Client: A tryptophan lies in a strand of this site, and an acidic loop with aromatic residues runs through another part. The protein is NAC domain-containing protein 2-like isoform X1 from Macadamia integrifolia, possibly just one domain.

Target: MDRGKEVKVSIPDLPGVRFRPDDCEVLYFLKDKLLGRLELPPGLIQENIDPYIYDPMELPKGDGFKRDKKAFFFTNKKENQTTKDGFWGHTTTEHIFDHDHILGLKKELVFSWAIQNQIIKTNWVSHEYSISPAIFSDEERRSIGEKIESYVVCGIHYKFVDPYDMSDEE

Starting minibinder: SEFLERLLELYRAFARQYQEAKAEMERQIAELEEEHRQQPGSQSEESQRAYKLQEYQALEEFNQEVKDLRREYKRRLRELRREHQQ

Modelled complex:
């Protein structure tokens, strides 16, 4: 396992650091991760945890998750996204481009409670990013293999109302 | 000008109310977490489900309060603009 003793904790005390990548940045992090060259501080994007088997409020928490109700995970796609008390349902898919070329896909999933024949859609959202194989060379595709198709980043968050969005009508 | 000062005061009051609502929601969630951690049987499925619903309700109440604050700010802003244009 680890060769030396390291404290592997979330980064609760990083002063003023907010991790808020845009869609392209997320996909480039995924690309670099697949190529074995990602240089992010440990814990900014969590690993070795399947976030889709948790009710979202039970996700393993760092201080950033407590404050912003948002966390990012590297994981593999799954056919079944059922949790103890609910499920993640796919709503939309969006193509993400950098200039004129496709980088990948962004899927939106919404968590619903499924308790005793009632389904209650919530404001818990996952944005699941998958990389396009087209951005890799043939050699890179051979090296990475099937993970190109299955490895994803998901950003899970609670959808807060924006106090400064004055466009909503009531 | 007096109009500009009143606009700034209205915005500052709105911003303060939002920050107060956010702090209260964060305090409520922290209290729920501590109460849950302290309960006998906190690992039971029933206790976990109750905690999850309480946290969700606190988040939803905050979202509704933000909508209400935003609506009131818009209303007062329209009133102030009408008064200035007379």
């Amino acid at each position: 396992m680890d060769r030396g003793k390291e404290v592997k904790v979330s980064i609760p005390d990083l002063p003023g650091v907010r991790f808020r990548p845009d869609d392209c940045e997320v996909l480039y992090f995924l690309k670099d991760k697949l190529l074995g060259r990602l240089e992010l501080p440990p814990g900014l994007i969590q690993e070795n945890i399947d976030p889709y088997i948790y009710d979202p409020m039970e996700l393993p928490k760092g201080d950033g998750f407590k404050r912003d109700k948002k966390a990012f995970f590297f994981t593999n796609k799954k056919e079944n996204q059922t949790t103890k008390d609910g499920f993640w349902g796919h709503t939309t898919t969006e193509h993400i481009f950098d200039h004129d070329h496709i980088l990948g896909l962004k899927k939106e999933l919404v968590f619903s409670w499924a308790i005793q024949n009632q389904i209650i859609k919530t404001n818990w959202v996952s944005h699941e990013y998958s990389i396009s194989p087209a951005i890799f060379s043939d050699e890179e595709r051979r090296s990475i293999g099937e993970k190109i198709e299955s490895y994803v980043v998901c950003g899970i968050h609670y959808k807060f109302v924006d106090p400064y969005d004055m466009s909503d009508e009531e | 000008s007096e109009f500009l000062e009143r606009l700034l005061e209205l915005y500052r009051a709105f911003a303060r109310q939002y920050q107060e609502a956010k702090a209260e929601m964060e305090r409520q969630i922290a209290e729920l977490e501590e109460e849950h951690r302290q309960q006998p049987g906190s690992q039971s499925e029933e206790s976990q489900r109750a905690y999850k619903l309480q946290e969700y309700q606190a988040l939803e109440e905050f979202n509704q309060e933000v909508k209400d604050l935003r609506r009131e700010y818009k209303r007062r802003l329209r009133e102030l603009r009408r008064e200035h244009q007379q």

Consultant: Every structure and binding effect here comes from computation, not experiment. Each round mutates the binder and compares it with the baseline, the best design so far.

Client: Does E55→V, in helix 2, hold the target more firmly?

Consultant: More firmly, by prediction, so it becomes the baseline. The glutamate only grazes the target's M57, whereas valine rests against it, probably a better match for that greasy side chain. The binder's R49 and L53 also reach target I115, though N63 loses its hydrogen bond to target Y158.

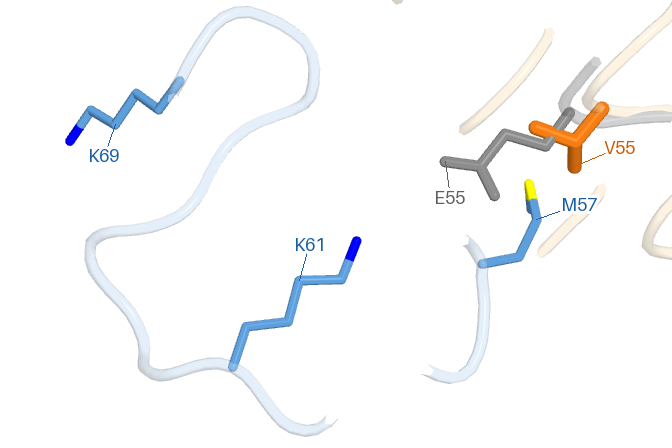
E55→V near target M57, K61 and K69, with the old side chain gray, the new orange and the target blue. Each close-up shows one of several predicted models, with close polar atoms joined by dashes; only those that persist from model to model count as bonds in the text.

Client: Does A15→T, in helix 1, make a stronger partner?

Consultant: An equivalent one, as modelled. Alanine hardly reaches target Y164, and threonine hydrogen-bonds to it without evident benefit. The baseline stands.

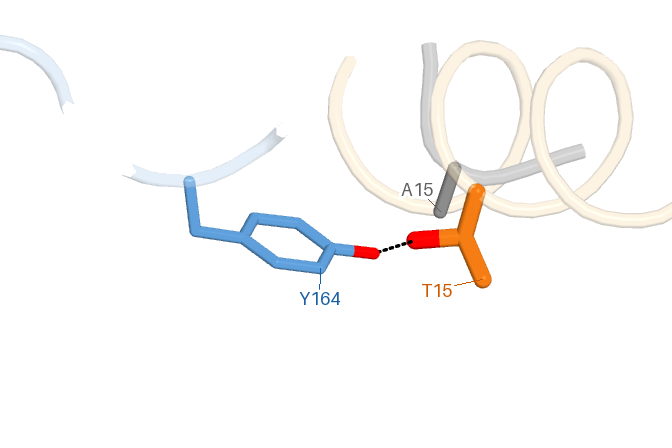
A15→T beside target Y164.

Client: Suppose we combine L53→M, E60→I and V66→M in helix 2. An upgrade?

Consultant: A large predicted downgrade, with no reliable placement of the binder. In the baseline, L53 meets target W113 and I115, E60 hydrogen-bonds to N123 and Y158, and V66 meets V161 and P163. Isoleucine cannot make those bonds, but no mutation can be blamed individually.

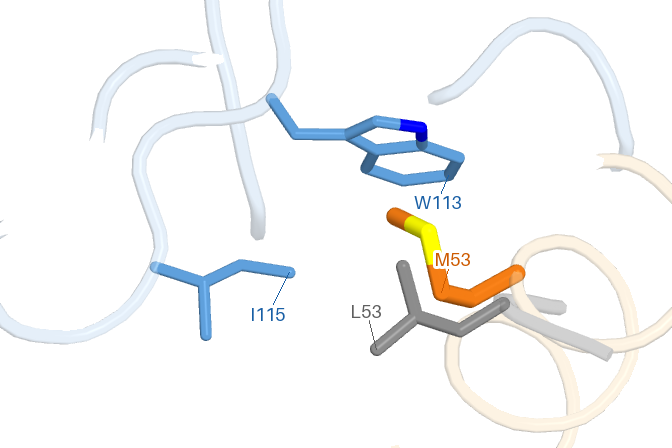
L53→M overlaid on the baseline pose, with target W113 and I115.

Client: Is R70→K, in helix 2, favourable or unfavourable?

Consultant: Neither; it is computed as neutral. Lysine loses contact with target M166 but keeps the salt bridge to D168 and the backbone hydrogen bonds to D162 and D165. Either positive side chain seems to suit this acidic loop. R70 stays.

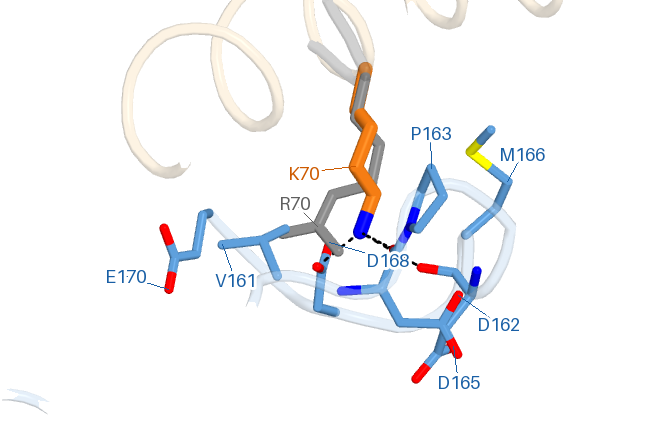
R70→K with target D162, P163, D165, M166 and D168.

Client: Does F14→L, in helix 1, tighten the grip?

Consultant: No, the predicted grip is just as firm. Leucine retains target P163 and Y164 but misses M166, and the binder's R70 and K74 lose some loop contacts. A smaller hydrophobic residue apparently suffices, though we keep F14.

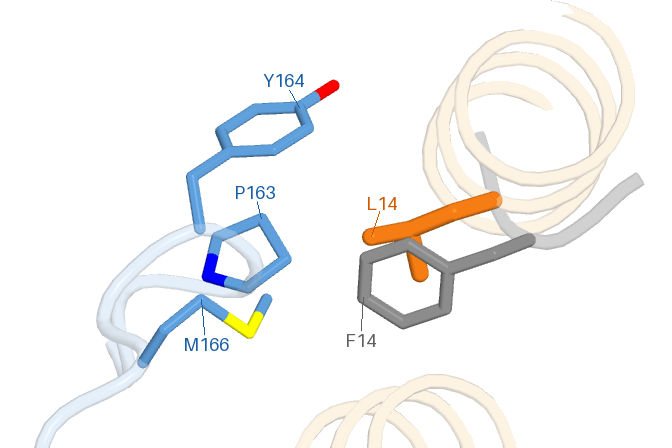
F14→L with target P163, Y164 and M166.

Client: Would Y18→K, also in helix 1, give the target a stronger partner?

Consultant: A weaker one is predicted. Lysine still meets target P163 and adds a hydrogen bond to Y164, but the binder's M25 loses target F160. The ring may fit proline better and support the nearby packing.

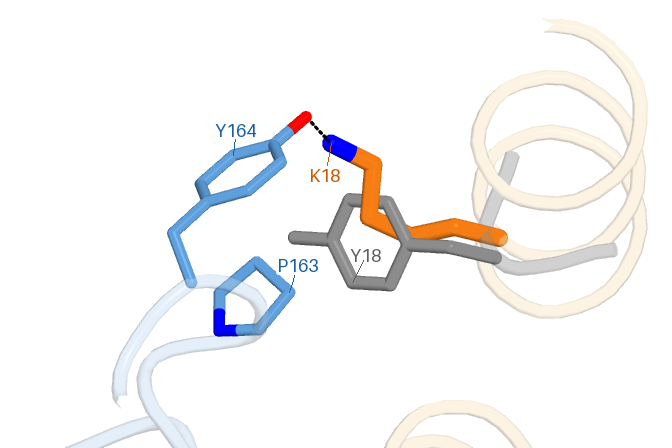
Y18→K with target P163 and Y164.

Client: Are K52→M, L53→F and N63→Y, all in helix 2, an upgrade?

Consultant: A steep downgrade in the model, which finds no trustworthy pose. The set removes K52's salt bridges to target D55, E58 and D85, enlarges the residue against W113 and I115, and replaces the amide bonding to the backbone of K159 and V161. Any of these could contribute.

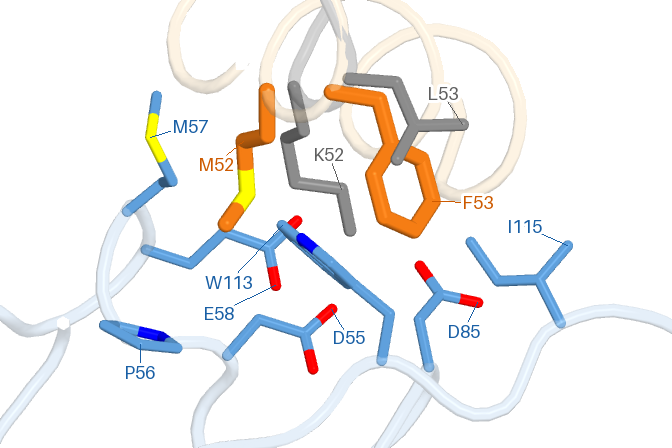
K52→M and L53→F overlaid on the baseline pose, with target D55, E58, D85, W113 and I115.

Client: How does Y11→I, in helix 1, affect binding?

Consultant: It looks neutral in the prediction. Tyrosine leans on target Y164, while isoleucine makes no lasting contact, and the binder's V55 slips off target M57. The ring seems dispensable, but the baseline is unchanged.

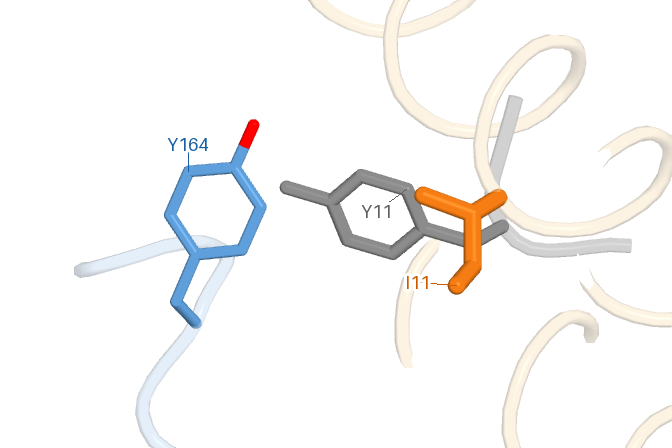
Y11→I near target Y164.

Client: Is the target held more firmly with E45→Q, in helix 2?

Consultant: Just as firmly, by computation, so E45 stays. Glutamate only brushes target K84 in this baseline, and glutamine brushes K84 and D85, suggesting the charge matters little. The binder's Y51 picks up target M57.

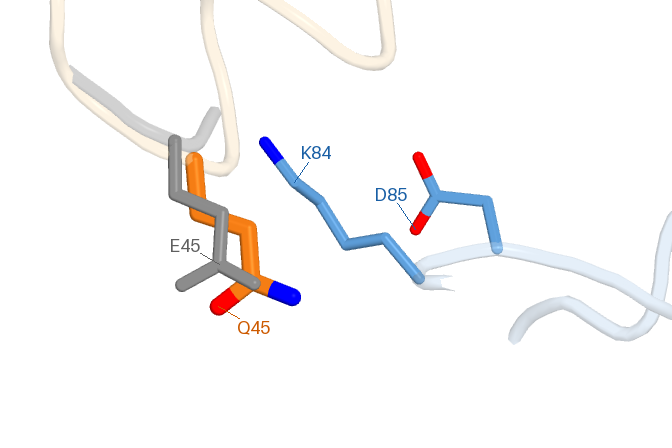
E45→Q with target K84 and D85.

Client: Do K22→R in helix 1, plus E60→M and V66→M in helix 2, make a stronger partner?

Consultant: A far weaker one, as predicted. Position 22, previously without steady contact, puts arginine near the target's likewise positive K69. M60 gives up the hydrogen bonds to target N123 and Y158, while M66 still meets V161 and P163. Binder residues 11, 15 and 69 gain loop contacts, but F14 loses target P163 and R70 loses its backbone bonds. The causes cannot be separated.

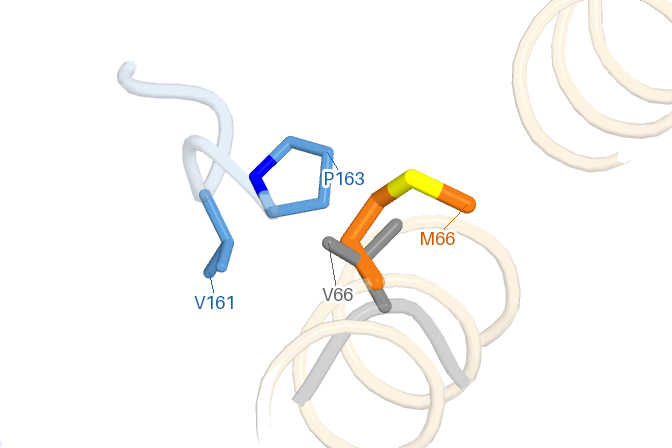
V66→M with target V161 and P163.

Client: Suppose someone swaps in Q48→H, in helix 2. An upgrade?

Consultant: More of a wash in the model, and not kept. Histidine hydrogen-bonds to target E58, which glutamine scarcely reaches, but the binder's V55 loses target M57, perhaps cancelling the gain.

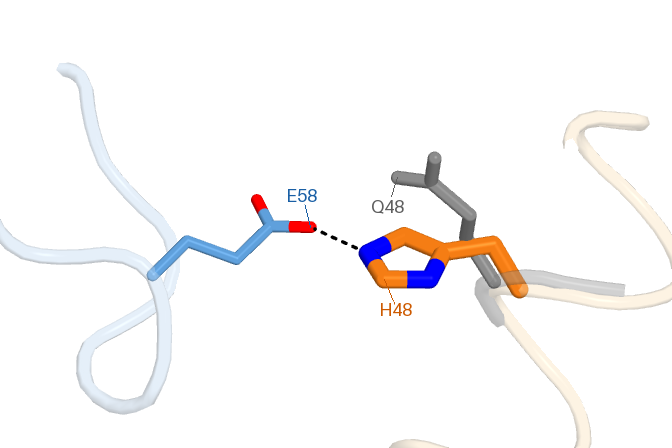
Q48→H beside target E58.

Client: Is I29→V in helix 1, with K52→Y and L59→K in helix 2, favourable?

Consultant: Strongly unfavourable by prediction, with no dependable binding arrangement. I29 has no steady target contact to lose. However, tyrosine removes the charge facing target D55, E58 and D85, and lysine puts one where leucine meets Y158 and F160. Both are plausible causes, neither isolated.

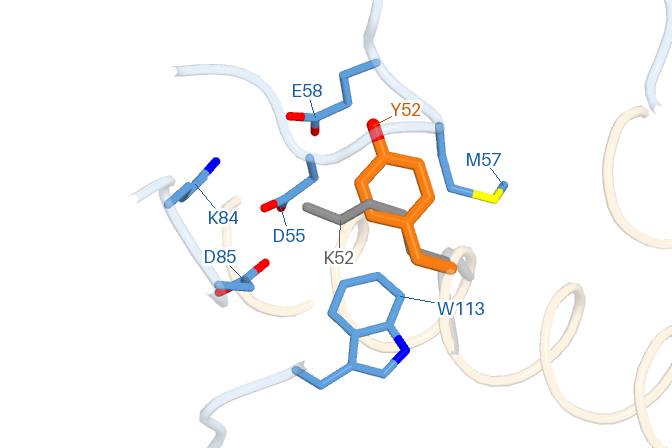
K52→Y overlaid on the baseline pose, with target D55, E58, D85 and W113.

Client: Does F62→W, in helix 2, bind more firmly?

Consultant: Less firmly, the model says. Both rings meet target F160, but with tryptophan the binder's M25 loses that contact, even as Y56 gains target W124. The larger ring may crowd the packing around F160.

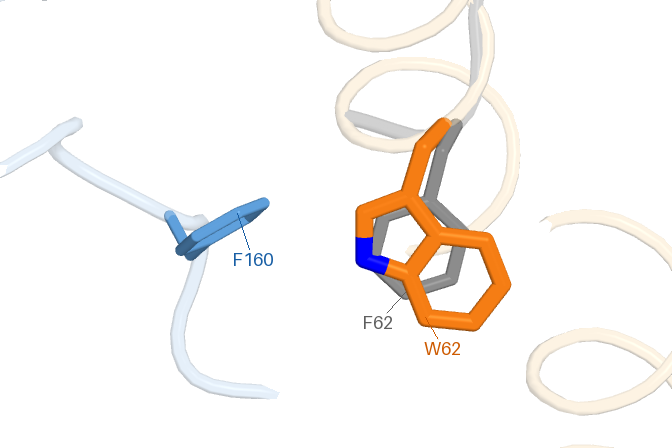
F62→W against target F160.

Client: Would Y18→G in helix 1, with E60→Q and F62→A in helix 2, be a stronger partner?

Consultant: A much weaker one is expected, and its position is uncertain. The rings covering target P163 and F160 disappear, and the side chain bonded to N123 and Y158 loses its charge. Glycine may also loosen the helix, but individual effects are unknown.

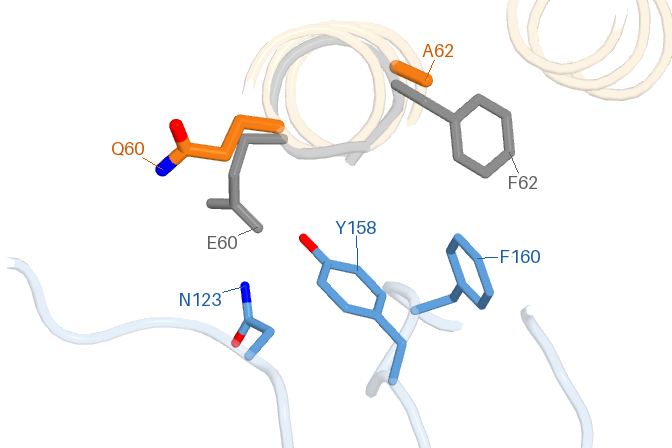
E60→Q and F62→A overlaid on the baseline pose, with target N123, Y158 and F160.

Client: Is K74→V, in helix 2, an upgrade?

Consultant: A predicted wash, so K74 remains. Lysine touches target M166 and bonds to its backbone, whereas valine meets E169. The binder's R70 gains a salt bridge to target E169 and R78 bonds to the E170 backbone, possibly compensating.

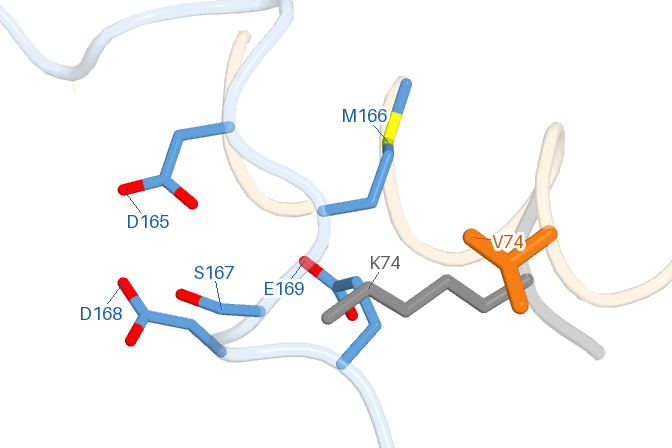
K74→V with target M166, D168 and E169.

Client: Is K67→R, in helix 2, favourable or unfavourable?

Consultant: Neither, as computed. Both long, positive side chains lie against target V161, and arginine adds nothing new. The baseline holds.

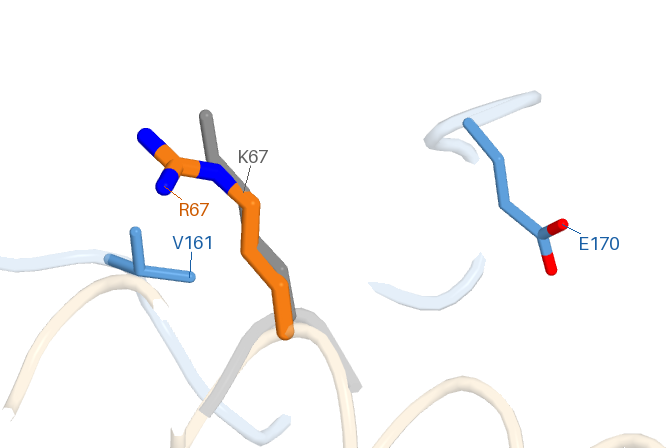
K67→R with target V161 and E170.

Client: Do Y11→F, Y56→H and R70→K together hold the target more firmly?

Consultant: More firmly, according to the prediction, and this becomes the baseline. F11 keeps target Y164. In helix 2, H56 retains target W113 and T122 but trades Y158 for I120, while K70 preserves the backbone bonds and the D168 salt bridge. The binder's Y51 and K74 gain target M57 and E170 respectively, and K52 packs less against E58. R70→K alone is neutral, which hints at the other mutations or the combination without singling one out.

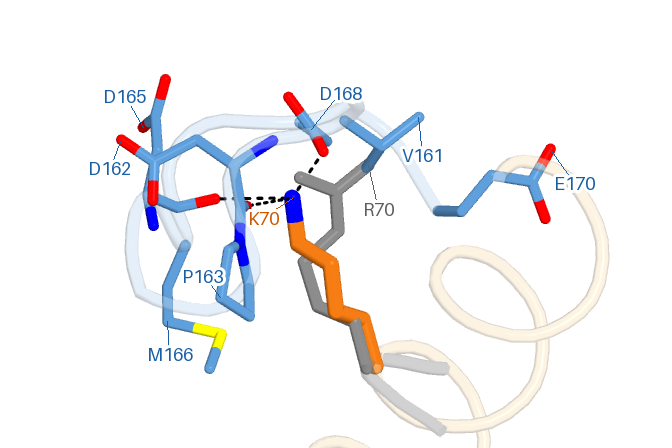
R70→K with target D162, P163, D165, M166 and D168.

Client: Does K52→R, in helix 2, make a stronger partner?

Consultant: A weaker one, as modelled. Arginine keeps the salt bridges to target D55, E58 and D85 but sits near the positive K84. The binder's Q48, Y51 and L53 lose target K84, M57 and I115 respectively. The bulkier tip probably fits less well, so charge alone seems insufficient.

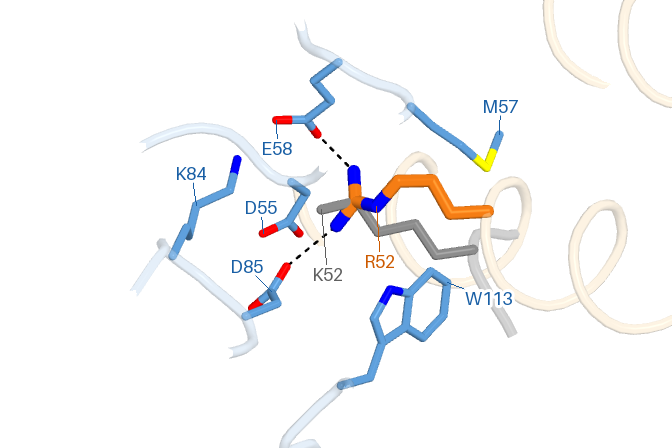
K52→R with target D55, E58, K84, D85 and W113.

Client: Which design comes out best overall?

Consultant: The one carrying E55→V, Y11→F, Y56→H and R70→K. It is predicted to bind better than the start, with a confidently modelled interface.

Final sequence: SEFLERLLELFRAFARQYQEAKAEMERQIAELEEEHRQQPGSQSEESQRAYKLQVHQALEEFNQEVKDLKREYKRRLRELRREHQQ

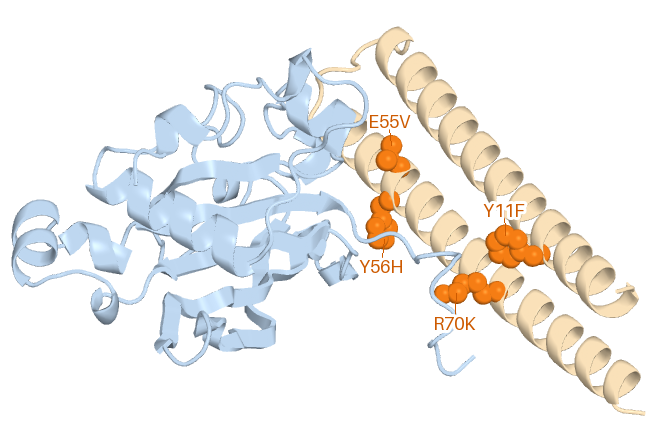
The final complex, with the target pale blue, the binder pale orange and side chains differing from the start as orange spheres.

Client: What does this target want from a binder?

Consultant: The predictions favor a long helix 2 that matches each patch, with helix 1 helping to cover the loop. They favor lysine at 52 among target D55, E58 and D85, valine at 55 against M57, and lysine or arginine at 70 for the acidic loop. Around target F160 and P163, they prefer phenylalanine to tryptophan at 62 and tyrosine to lysine at 18.

The best model also has hydrophobic L53, L59 and V66, H56 against target W113, and hydrogen bonds from E60 and N63, though these are changed only in combinations. Binder positions 11, 14, 15, 45, 48, 67 and 74 tolerate the single mutations tried. The predictions argue against extra bulk at 52 or 62, trading packing for a new hydrogen bond, and stripping several central contacts at once.